User: The target is a transcriptional repressor.

Target sequence: MTIDELLKQHNLRLTKPRQQVFDVLRQSAVPLTISDIAKKCKNVDRASVYRTLVTFDQLHIVSAVAIGWKSYYELAEPFIPHHHHLYCIHCQNAEPIQTPELEQLVGYLSRKHQFAVVKHHFELEGICKNCQQTKQYKK

Starting nanobody, numbered sequentially along the chain: QVQLQESGGGLVQPGGSLRLSCAASGSIFEFLYMGWYRQAPGKQRELVAAISNLGRTKYADSVKGRFTISRDNAKNTVYLQMNSLKPEDTAVYYCTAADQVDDKRYWGQGTQVTVSS

Backbone model:
């Protein structure tokens, strides 16, 4: 399903702000703040970026993660694969990861408890590979 | 230009409750990542609770389970419900907002909370 088809299902158009915000998020390897997104858009003010992100969040086109005092946004399924994040408490970078073992565990628990899982949350906070190189985290 | 006005502070006995309010003006409230800090005499200002523009909450360990932050976007107001208050909760409580659009942080004037017999 394309973004245009999804918006049309909700009686919405793919306006210039919506197209640009979507494209910026699609091209980014990391979650972005409103300010980050606005800097990459042309002739779209920050308030329009925010209103677009609110609409996209309501329609589940994007997901948001709060890190420090900022909300970070990225595309949601199906526009990007299901994934989770590693948060480095030293440099505060949010790295996406694929977690097939976690998804297997979720599936197991769903079957074991006859519980239809709709959504799960999983975040890891720790020290990233690069920050470990500058510090001795060995015992 | 965000302006924050706290209210609801005062004197309360140990075990009592207070609800702090912080009304925001000068921006679209939905742009604001809101929170409360507190500062006791002779101590550093510390985070108490925060609530993102999307409603996600965070609490200091010392208040978890006793304090609840919430927001009412229709009233442009954030609340801090403080239950089971202890003398160590005595401090000036400051409302703060991080505007997600202009990347600026704003502070209220503070409101005194005193927990004493």
């Amino acid at each position: 399903m394309t973004i245009d088809e999804l918006l049309k299902q909700h009686n919405l158009r793919l306006t210039k702000p919506r197209q640009q915000v979507f494209d910026v998020l699609r091209q980014s390897a990391v979650p972005l703040t409103i300010s980050d997104i606005a800097k990459k858009c042309k002739n779209v003010d920050r308030a329009s970026v925010y209103r677009t992100l609110v609409t996209f969040d309501q329609l589940h086109i994007v997901s948001a993660v709060a890190i420090g005092w900022k909300s970070y946004y990225e595309l949601a399924e199906p526009f990007i694969p299901h994934h989770h994040h590693l948060y480095c408490i030293h440099c505060q970078n949010a790295e996406p990861i694929q977690t097939p073992e976690l998804e297997q565990l979720v599936g197991y628990l769903s079957r074991k408890h006859q519980f239809a899982v709709v959504k799960h949350h999983f975040e890891l906070e720790g020290i990233c590979k690069n920050c470990q190189q500058t510090k001795q985290y060995k015992k | 230009q965000v302006q924050l006005q706290e209210s609801g502070g005062g004197l309360v006995q140990p075990g009592g409750s207070l609800r702090l309010s912080c009304a925001a003006s000068g921006s679209i409230f939905e742009f604001l990542y809101m929170g409360w800090y507190r500062q006791a005499p002779g101590k550093q200002r510390e985070l108490v609770a925060a609530i993102s523009n999307l409603g996600r909450t965070k609490y200091a360990d010392s208040v978890k389970g006793r304090f609840t932050i919430s927001r009412d976007n229709a009233k442009n107001t954030v609340y801090l419900q403080m239950n089971s208050l202890k003398p160590e909760d005595t401090a000036v409580y400051y409302c703060t907002a991080a505007d997600q659009v202009d990347d600026k942080r704003y502070w209220g004037q503070g409101t005194q909370v005193t927990v004493s017999s």

Advisor: All structures and effects on binding here are computed judgments of a modelled interface, not measurements.

User: What does p.Gln100Met do to the binder?

Advisor: Computed binding goes down sharply. Gln100, in the binder's CDR3 loop, hydrogen bonds to the backbone of target Trp69 and Ser71 and rests against target Lys70. Methionine has a similar length but lacks the amide that makes those bonds, which probably explains the loss. The variant cannot be placed reliably on the target, and the starting sequence remains the working design.

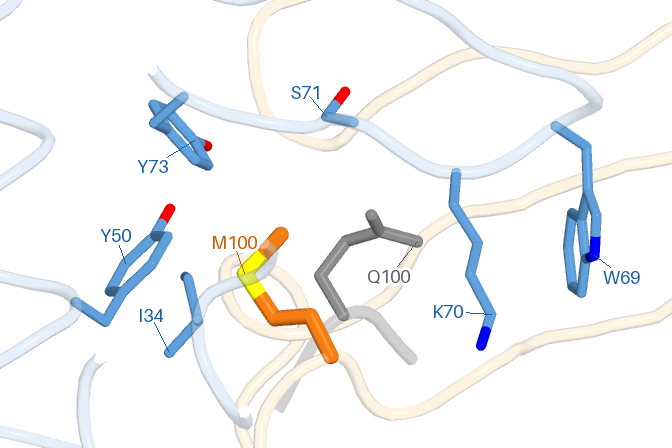
The p.Gln100Met site, with the old side chain in gray, the new one in orange, and target residues including Trp69, Lys70 and Ser71 in blue. The close-ups each come from a single predicted structure, whose polar contacts are dashed; some don't hold up in repeat predictions, and the text doesn't count them.

User: What about p.Asn53Asp?

Advisor: Computed binding goes up. In CDR2, Asn53 hydrogen bonds to target Ser71. Aspartate keeps that bond and adds one to target Tyr50, linking a strand and a helix of the target. It is nearly the same shape as asparagine, and its carboxylate plausibly makes a better acceptor for these hydroxyl groups. This becomes the working design.

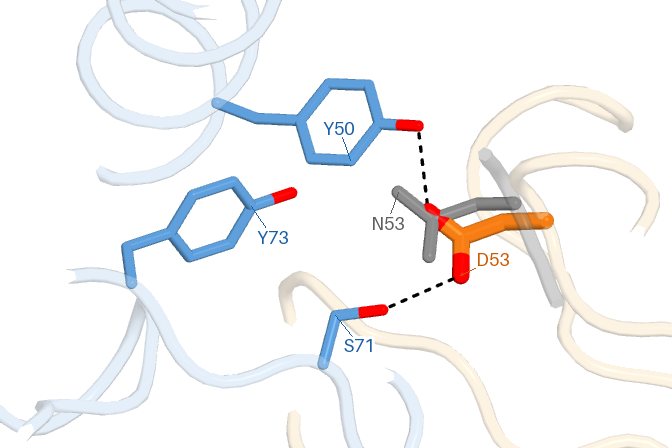
The p.Asn53Asp edit beside target Tyr50, Ser71 and Tyr73.

User: How does p.Gln100Ile fare?

Advisor: It sends computed binding far down. The binder's Gln100 bonds to the backbone of target Trp69 and Ser71, which a branched hydrocarbon side chain cannot do, and no dependable bound arrangement emerges. As with methionine, the likely lesson is that this stretch of backbone needs a polar partner. Gln100 stays.

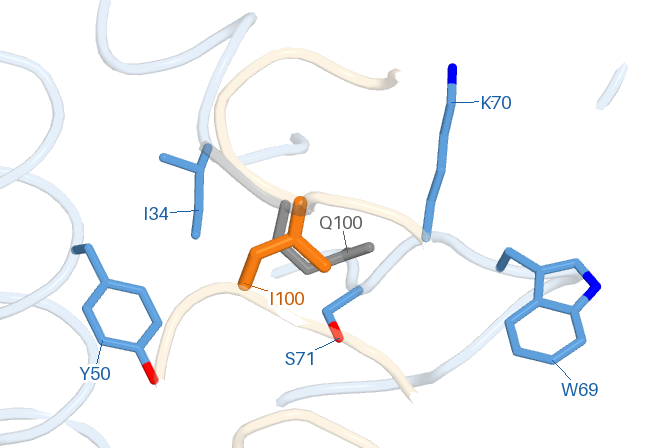
The p.Gln100Ile edit near target Trp69, Lys70 and Ser71.

User: And p.Phe31Leu/p.Leu54Met/p.Arg56Phe?

Advisor: Computed binding goes down steeply. In the working design, CDR1's Phe31 lies against target Tyr50, while in CDR2 Leu54 grazes target Ala64 and Arg56 hydrogen bonds to its backbone. The edits remove an aromatic ring at 31 and a side-chain donor at 56. Either could matter, but the new contacts are too uncertain to read and no edit is isolated. None is kept.

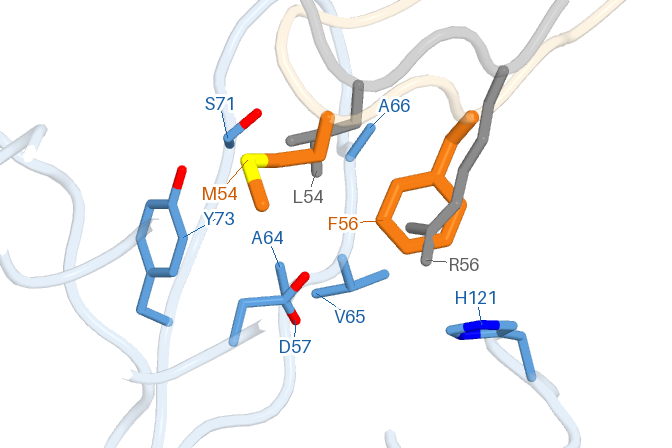
The p.Arg56Phe and p.Leu54Met edits with target Asp57, Ala64 and Tyr73.

User: What happens with p.Tyr33Val/p.Gln100Arg/p.Arg105His?

Advisor: Computed binding goes a long way down, so the working design stands. The binder's Tyr33, in CDR1, contacts target Ala66 and Trp69 and bonds to the backbone of target Gly68. In CDR3, Gln100 bonds to the nearby target backbone and Arg105 leans on target Trp69. Every edit thus alters a partner of the same target loop, and the variant finds no trustworthy placement. Losing Gln100 may be enough, judging by its single edits.

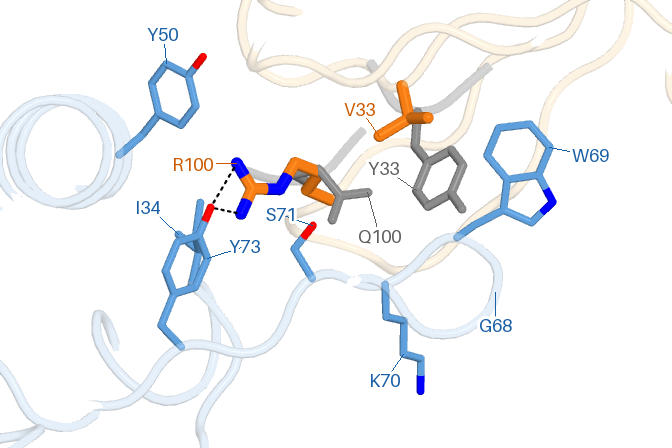
The p.Gln100Arg and p.Tyr33Val edits around target Gly68, Trp69 and Ser71.

User: What does p.Tyr33Ile/p.Arg105Gln give?

Advisor: This design takes computed binding sharply down and is set aside. Isoleucine lacks the ring and hydroxyl that binder Tyr33 presents to target Ala66, Gly68 and Trp69, and glutamine lacks the flat, charged group that arginine can lay against a tryptophan. A looser hold on target Trp69 is a reasonable guess, though the modelled complex is too doubtful to confirm it.

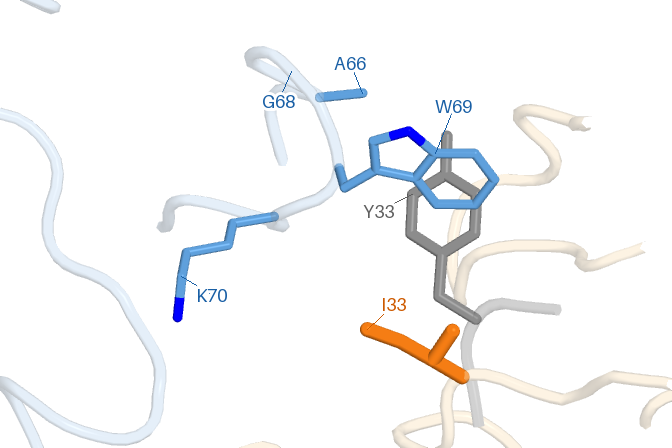
The p.Tyr33Ile edit beside target Ala66, Gly68, Trp69 and Lys70.

User: How about p.Glu30Trp/p.Leu54Met/p.Arg105Ile?

Advisor: Computed binding goes down heavily. CDR1's Glu30 bonds to target Tyr50 through its own backbone, so a replacement could in principle keep that bond, although bulky tryptophan might shift the loop. Binder Leu54 only skims target Ala64, while binder Arg105 contacts target Trp69. With no credible placement for the variant, the cause stays open. The edits are dropped.

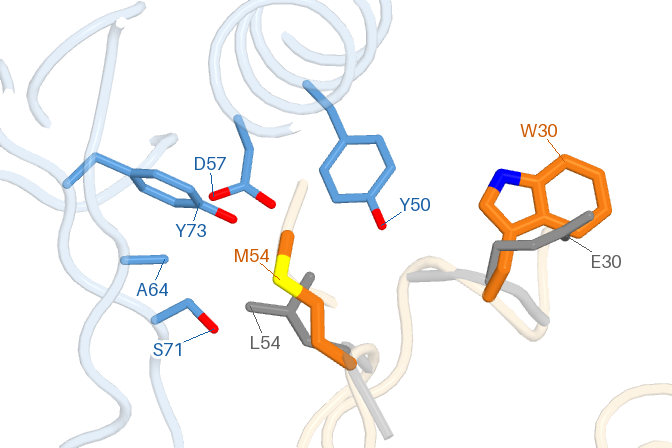
The p.Leu54Met and p.Glu30Trp edits with target Tyr50, Asp57 and Ala64.

User: And p.Glu30Arg/p.Asp53Glu/p.Ala98Gly?

Advisor: Computed binding goes far down, leaving the working design unchanged. Glutamate keeps the charge of binder Asp53 but may be too long to meet target Tyr50 and Ser71. Glycine removes the methyl group that CDR3's Ala98 sets against target Trp69, and binder position 30 reverses its charge. These remain possibilities, since the variant has no well-defined bound position.

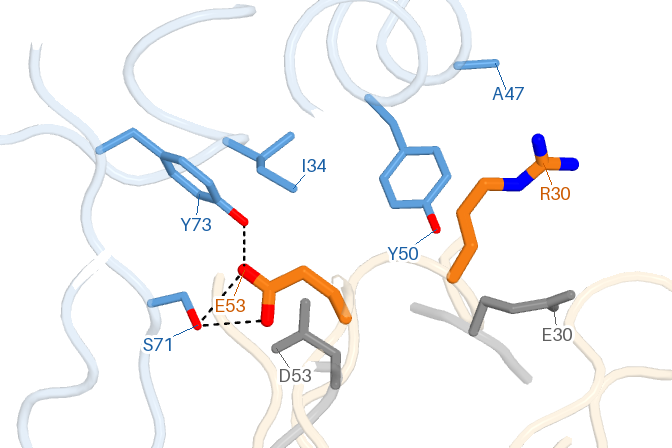
The p.Asp53Glu and p.Glu30Arg edits near target Ala47, Tyr50 and Ser71.

User: What comes of p.Met34Trp/p.Asp103Asn/p.Arg105Phe?

Advisor: Computed binding goes down by a wide margin. CDR3's Asp103 hydrogen bonds to target Ser35 and forms a salt bridge with target Arg46, a pairing that neutral asparagine cannot sustain. CDR1's Met34, which brushes target Trp69, becomes much bulkier, and binder Arg105 changes beside the same ring. The prediction settles on no reliable complex, so blame cannot be divided. Nothing carries forward.

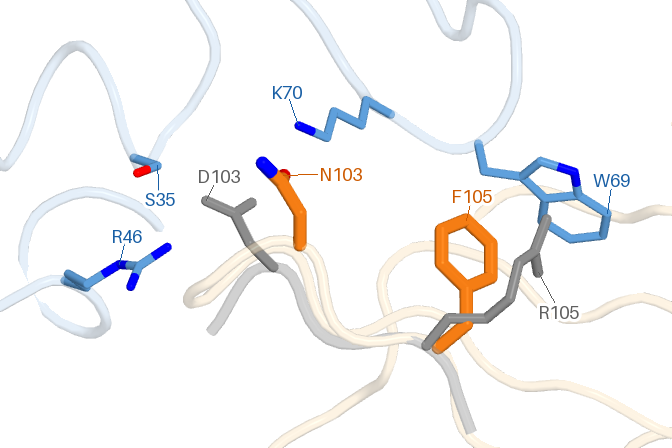
The p.Asp103Asn and p.Arg105Phe edits, laid onto the earlier design's pose, with target Ser35, Arg46, Trp69 and Lys70.

User: What about p.Glu30His/p.Ala50Pro/p.Asp53Ser?

Advisor: Together they drive computed binding steeply down. The binder's Ala50, in CDR2, sits against target Trp69, and proline could distort the backbone there. Serine may be too short to reproduce binder Asp53's bonds to target Tyr50 and Ser71. Whether binder position 30 keeps its backbone bond to that tyrosine is unknown, because the placement is unreliable. The working design stays.

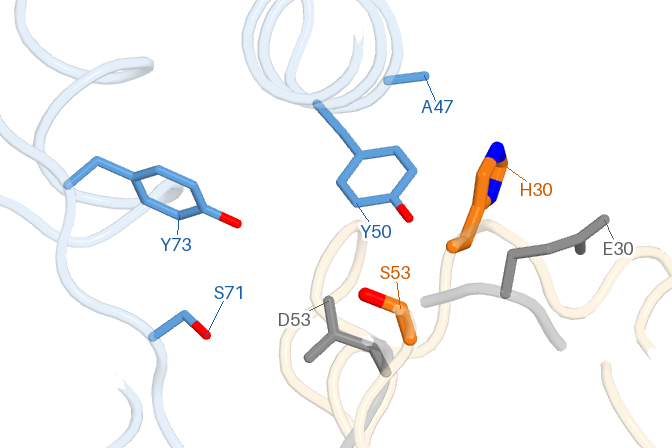
The p.Asp53Ser and p.Glu30His edits with target Tyr50, Ser71 and Tyr73.

User: How does p.Phe31Tyr/p.Tyr33His fare?

Advisor: Computed binding goes up, and both edits enter the working design. Binder Tyr31 rests on target Tyr50 as phenylalanine does. At binder position 33, histidine keeps the contact with target Trp69, gives up target Ala66 and Gly68, and instead meets target Lys70 and hydrogen bonds to target Ser71. Binder Asp53 loses its own bond to that serine. The smaller ring may fit better here, but neither edit can be credited alone.

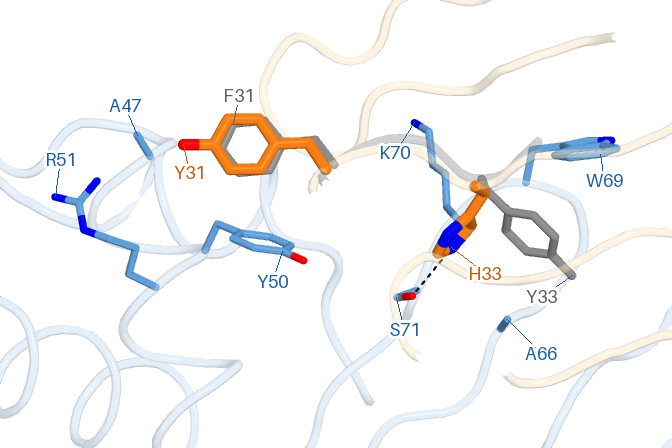
The p.Tyr33His and p.Phe31Tyr edits among target Tyr50, Trp69, Lys70 and Ser71.

User: And p.Glu30Val/p.Tyr31Trp?

Advisor: Computed binding goes down sharply. Both binder positions engage target Tyr50, Glu30 through its backbone and Tyr31 by close contact. A branched valine next to a larger ring might reshape this part of CDR1, though the variant's position is too uncertain to show it. Neither edit is retained.

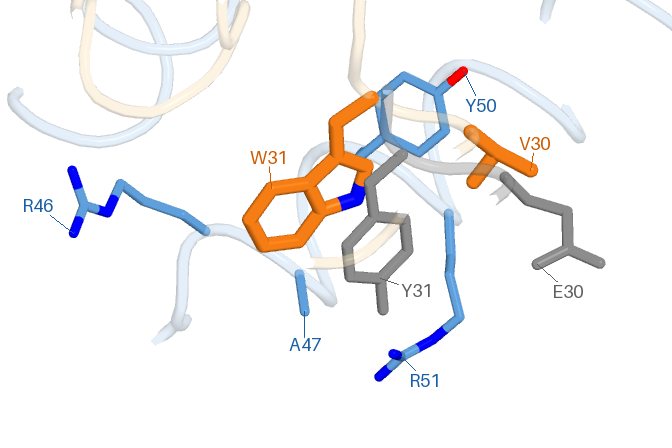
The p.Tyr31Trp and p.Glu30Val edits near target Arg46, Ala47, Tyr50 and Arg51.

User: What does p.Arg105Phe do by itself?

Advisor: It brings computed binding down. Phenylalanine lies against target Trp69 just as the binder's arginine does, so the contacts do not explain the difference. An attraction between arginine's positive charge and the tryptophan ring is one possibility. Arg105 stays.

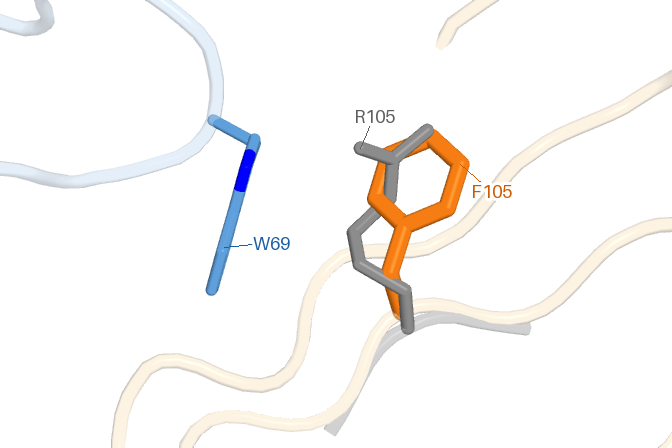
The p.Arg105Phe edit beside target Trp69, with the old binder laid onto the new pose.

User: What about p.His33Met/p.Arg56Lys/p.Arg105Phe?

Advisor: Computed binding holds about level. Binder Met33 keeps the contacts with target Trp69 and Lys70 without histidine's bond to target Ser71. Binder Lys56 has no steady partner, where arginine grazes target Ala64. Target Trp69 still meets binder position 105 but loses binder Thr96. Since p.Arg105Phe alone is unfavorable, the other edits may compensate for it. The working design is unchanged.

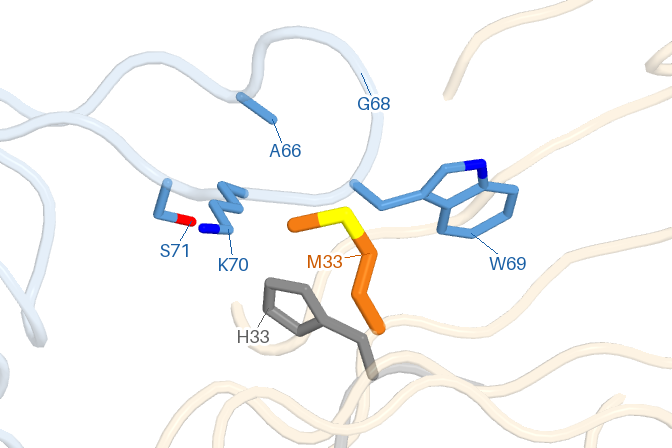
The p.His33Met edit with target Ala66, Trp69, Lys70 and Ser71.

User: And p.Tyr31Met/p.Gln100Phe/p.Arg105Phe?

Advisor: Computed binding goes far down, and this design has no dependable bound arrangement. Before the edits, binder Tyr31 and Gln100 both contact target Tyr50, and binder Arg105 contacts target Trp69. Phenylalanine cannot replace Gln100's bonds to the backbone of target Trp69 and Ser71, a likely contributor although it is not isolated. The working design stands.

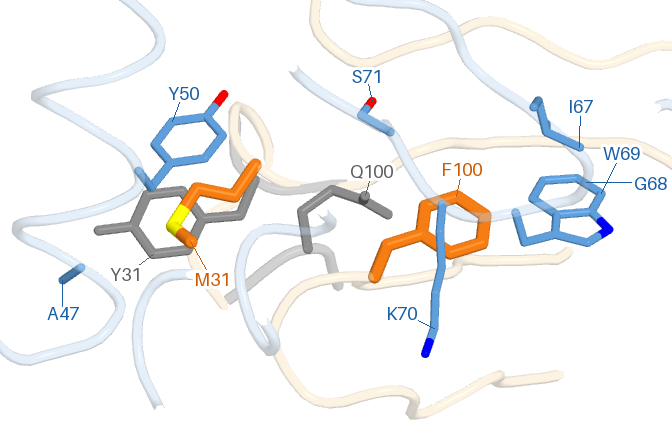
The p.Gln100Phe and p.Tyr31Met edits, laid onto the earlier design's pose, with target Tyr50, Trp69 and Ser71.

User: How about p.Tyr31Ala/p.Met34Leu?

Advisor: There is little change in computed binding. Binder Ala31 still touches target Tyr50, and binder Leu34, like methionine, only skims target Trp69. Elsewhere, binder Ile28 gains contact with target Tyr50, while binder Asp53 leaves that tyrosine and bonds to target Ser71. Binder His33 gains a bond to the backbone of target Trp69 as binder Tyr37 loses its bond to that residue. These exchanges may cancel out, suggesting that a ring at 31 is dispensable. The edits are not adopted.

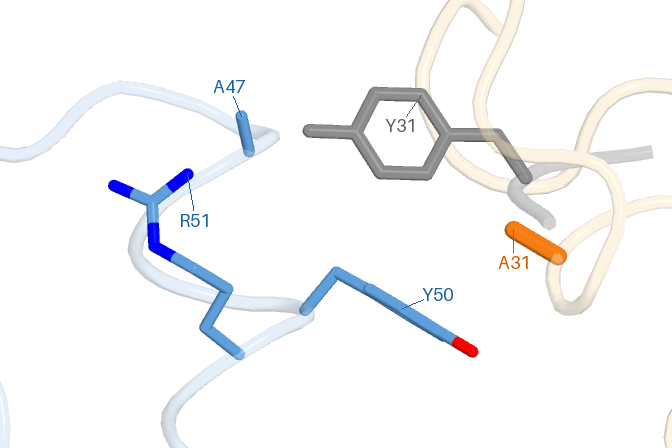
The p.Tyr31Ala edit beside target Ala47, Tyr50 and Arg51.

User: What happens with p.His33Met/p.Asp102Asn/p.Lys104Gly?

Advisor: Computed binding goes up, making this the working design. Binder Met33 gives up histidine's bond to target Ser71 but reaches target Ala66 as well as Trp69 and Lys70. Binder Asp53 regains its bond to that serine, and binder Gln100 settles against target Lys70. In CDR3, position 102 still only brushes target Arg46, and 104 has no steady contact before or after. Flexible, nonpolar methionine may suit this surface, although the CDR3 edits could help indirectly.

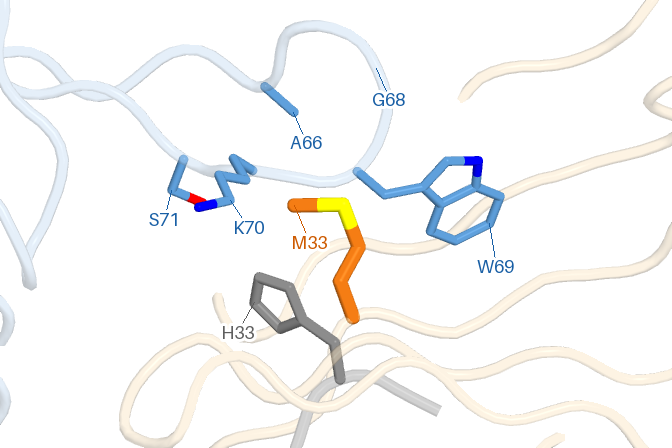
The p.His33Met edit among target Ala66, Gly68, Trp69, Lys70 and Ser71.

User: What does p.Asp53Pro do?

Advisor: Computed binding goes down. Binder Asp53 bonds to target Tyr50 and Ser71 and rests against the tyrosine, whereas proline hardly reaches either. Binder Leu54 gains a contact with target Val54, apparently too little to make up for the missing carboxylate. Asp53 stays.

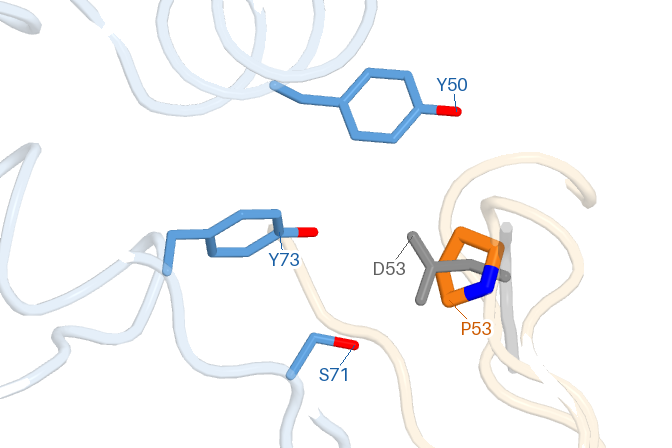
The p.Asp53Pro edit beside target Tyr50, Ser71 and Tyr73.

User: Which design is best overall?

Advisor: The one carrying p.Phe31Tyr/p.Tyr33Met/p.Asn53Asp/p.Asp102Asn/p.Lys104Gly. Its computed binding is far above that of the start, and its interface is predicted with moderate confidence.

Final sequence: QVQLQESGGGLVQPGGSLRLSCAASGSIFEYLMMGWYRQAPGKQRELVAAISDLGRTKYADSVKGRFTISRDNAKNTVYLQMNSLKPEDTAVYYCTAADQVNDGRYWGQGTQVTVSS

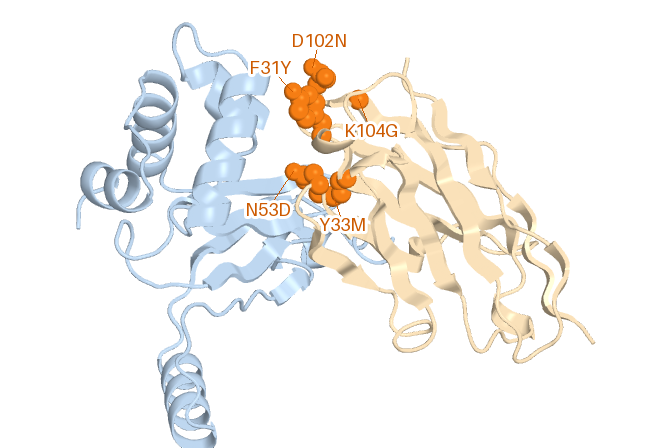
The whole final complex, with the target in pale blue, the binder in pale orange and the side chains that differ from the start as orange spheres.

User: What does this target want from a binder?

Advisor: The predictions favor surrounding target Trp69 with binder Met33, Ala50, Thr96, Ala98 and Arg105, together with framework Tyr37 and Leu47. They also favor precisely placed polar groups: glutamine at binder position 100 for the backbone of target Trp69 and Ser71, and aspartate at 53 for target Tyr50 and Ser71. Binder Glu30, Tyr31 and Val101 also meet target Tyr50, though position 31 can be small in some settings. Modelled salt bridges join binder Arg56 to target Asp57, binder Lys58 to target Glu125, and binder Asp103 to target Arg46 and Lys70, but none is tested alone.

The clearest things to avoid in the binder are nonpolar replacements at 100, proline at 53 and phenylalanine alone at 105. Valine or isoleucine at 33 and tryptophan in CDR1 also fare poorly in the predictions, though they appear only alongside other edits.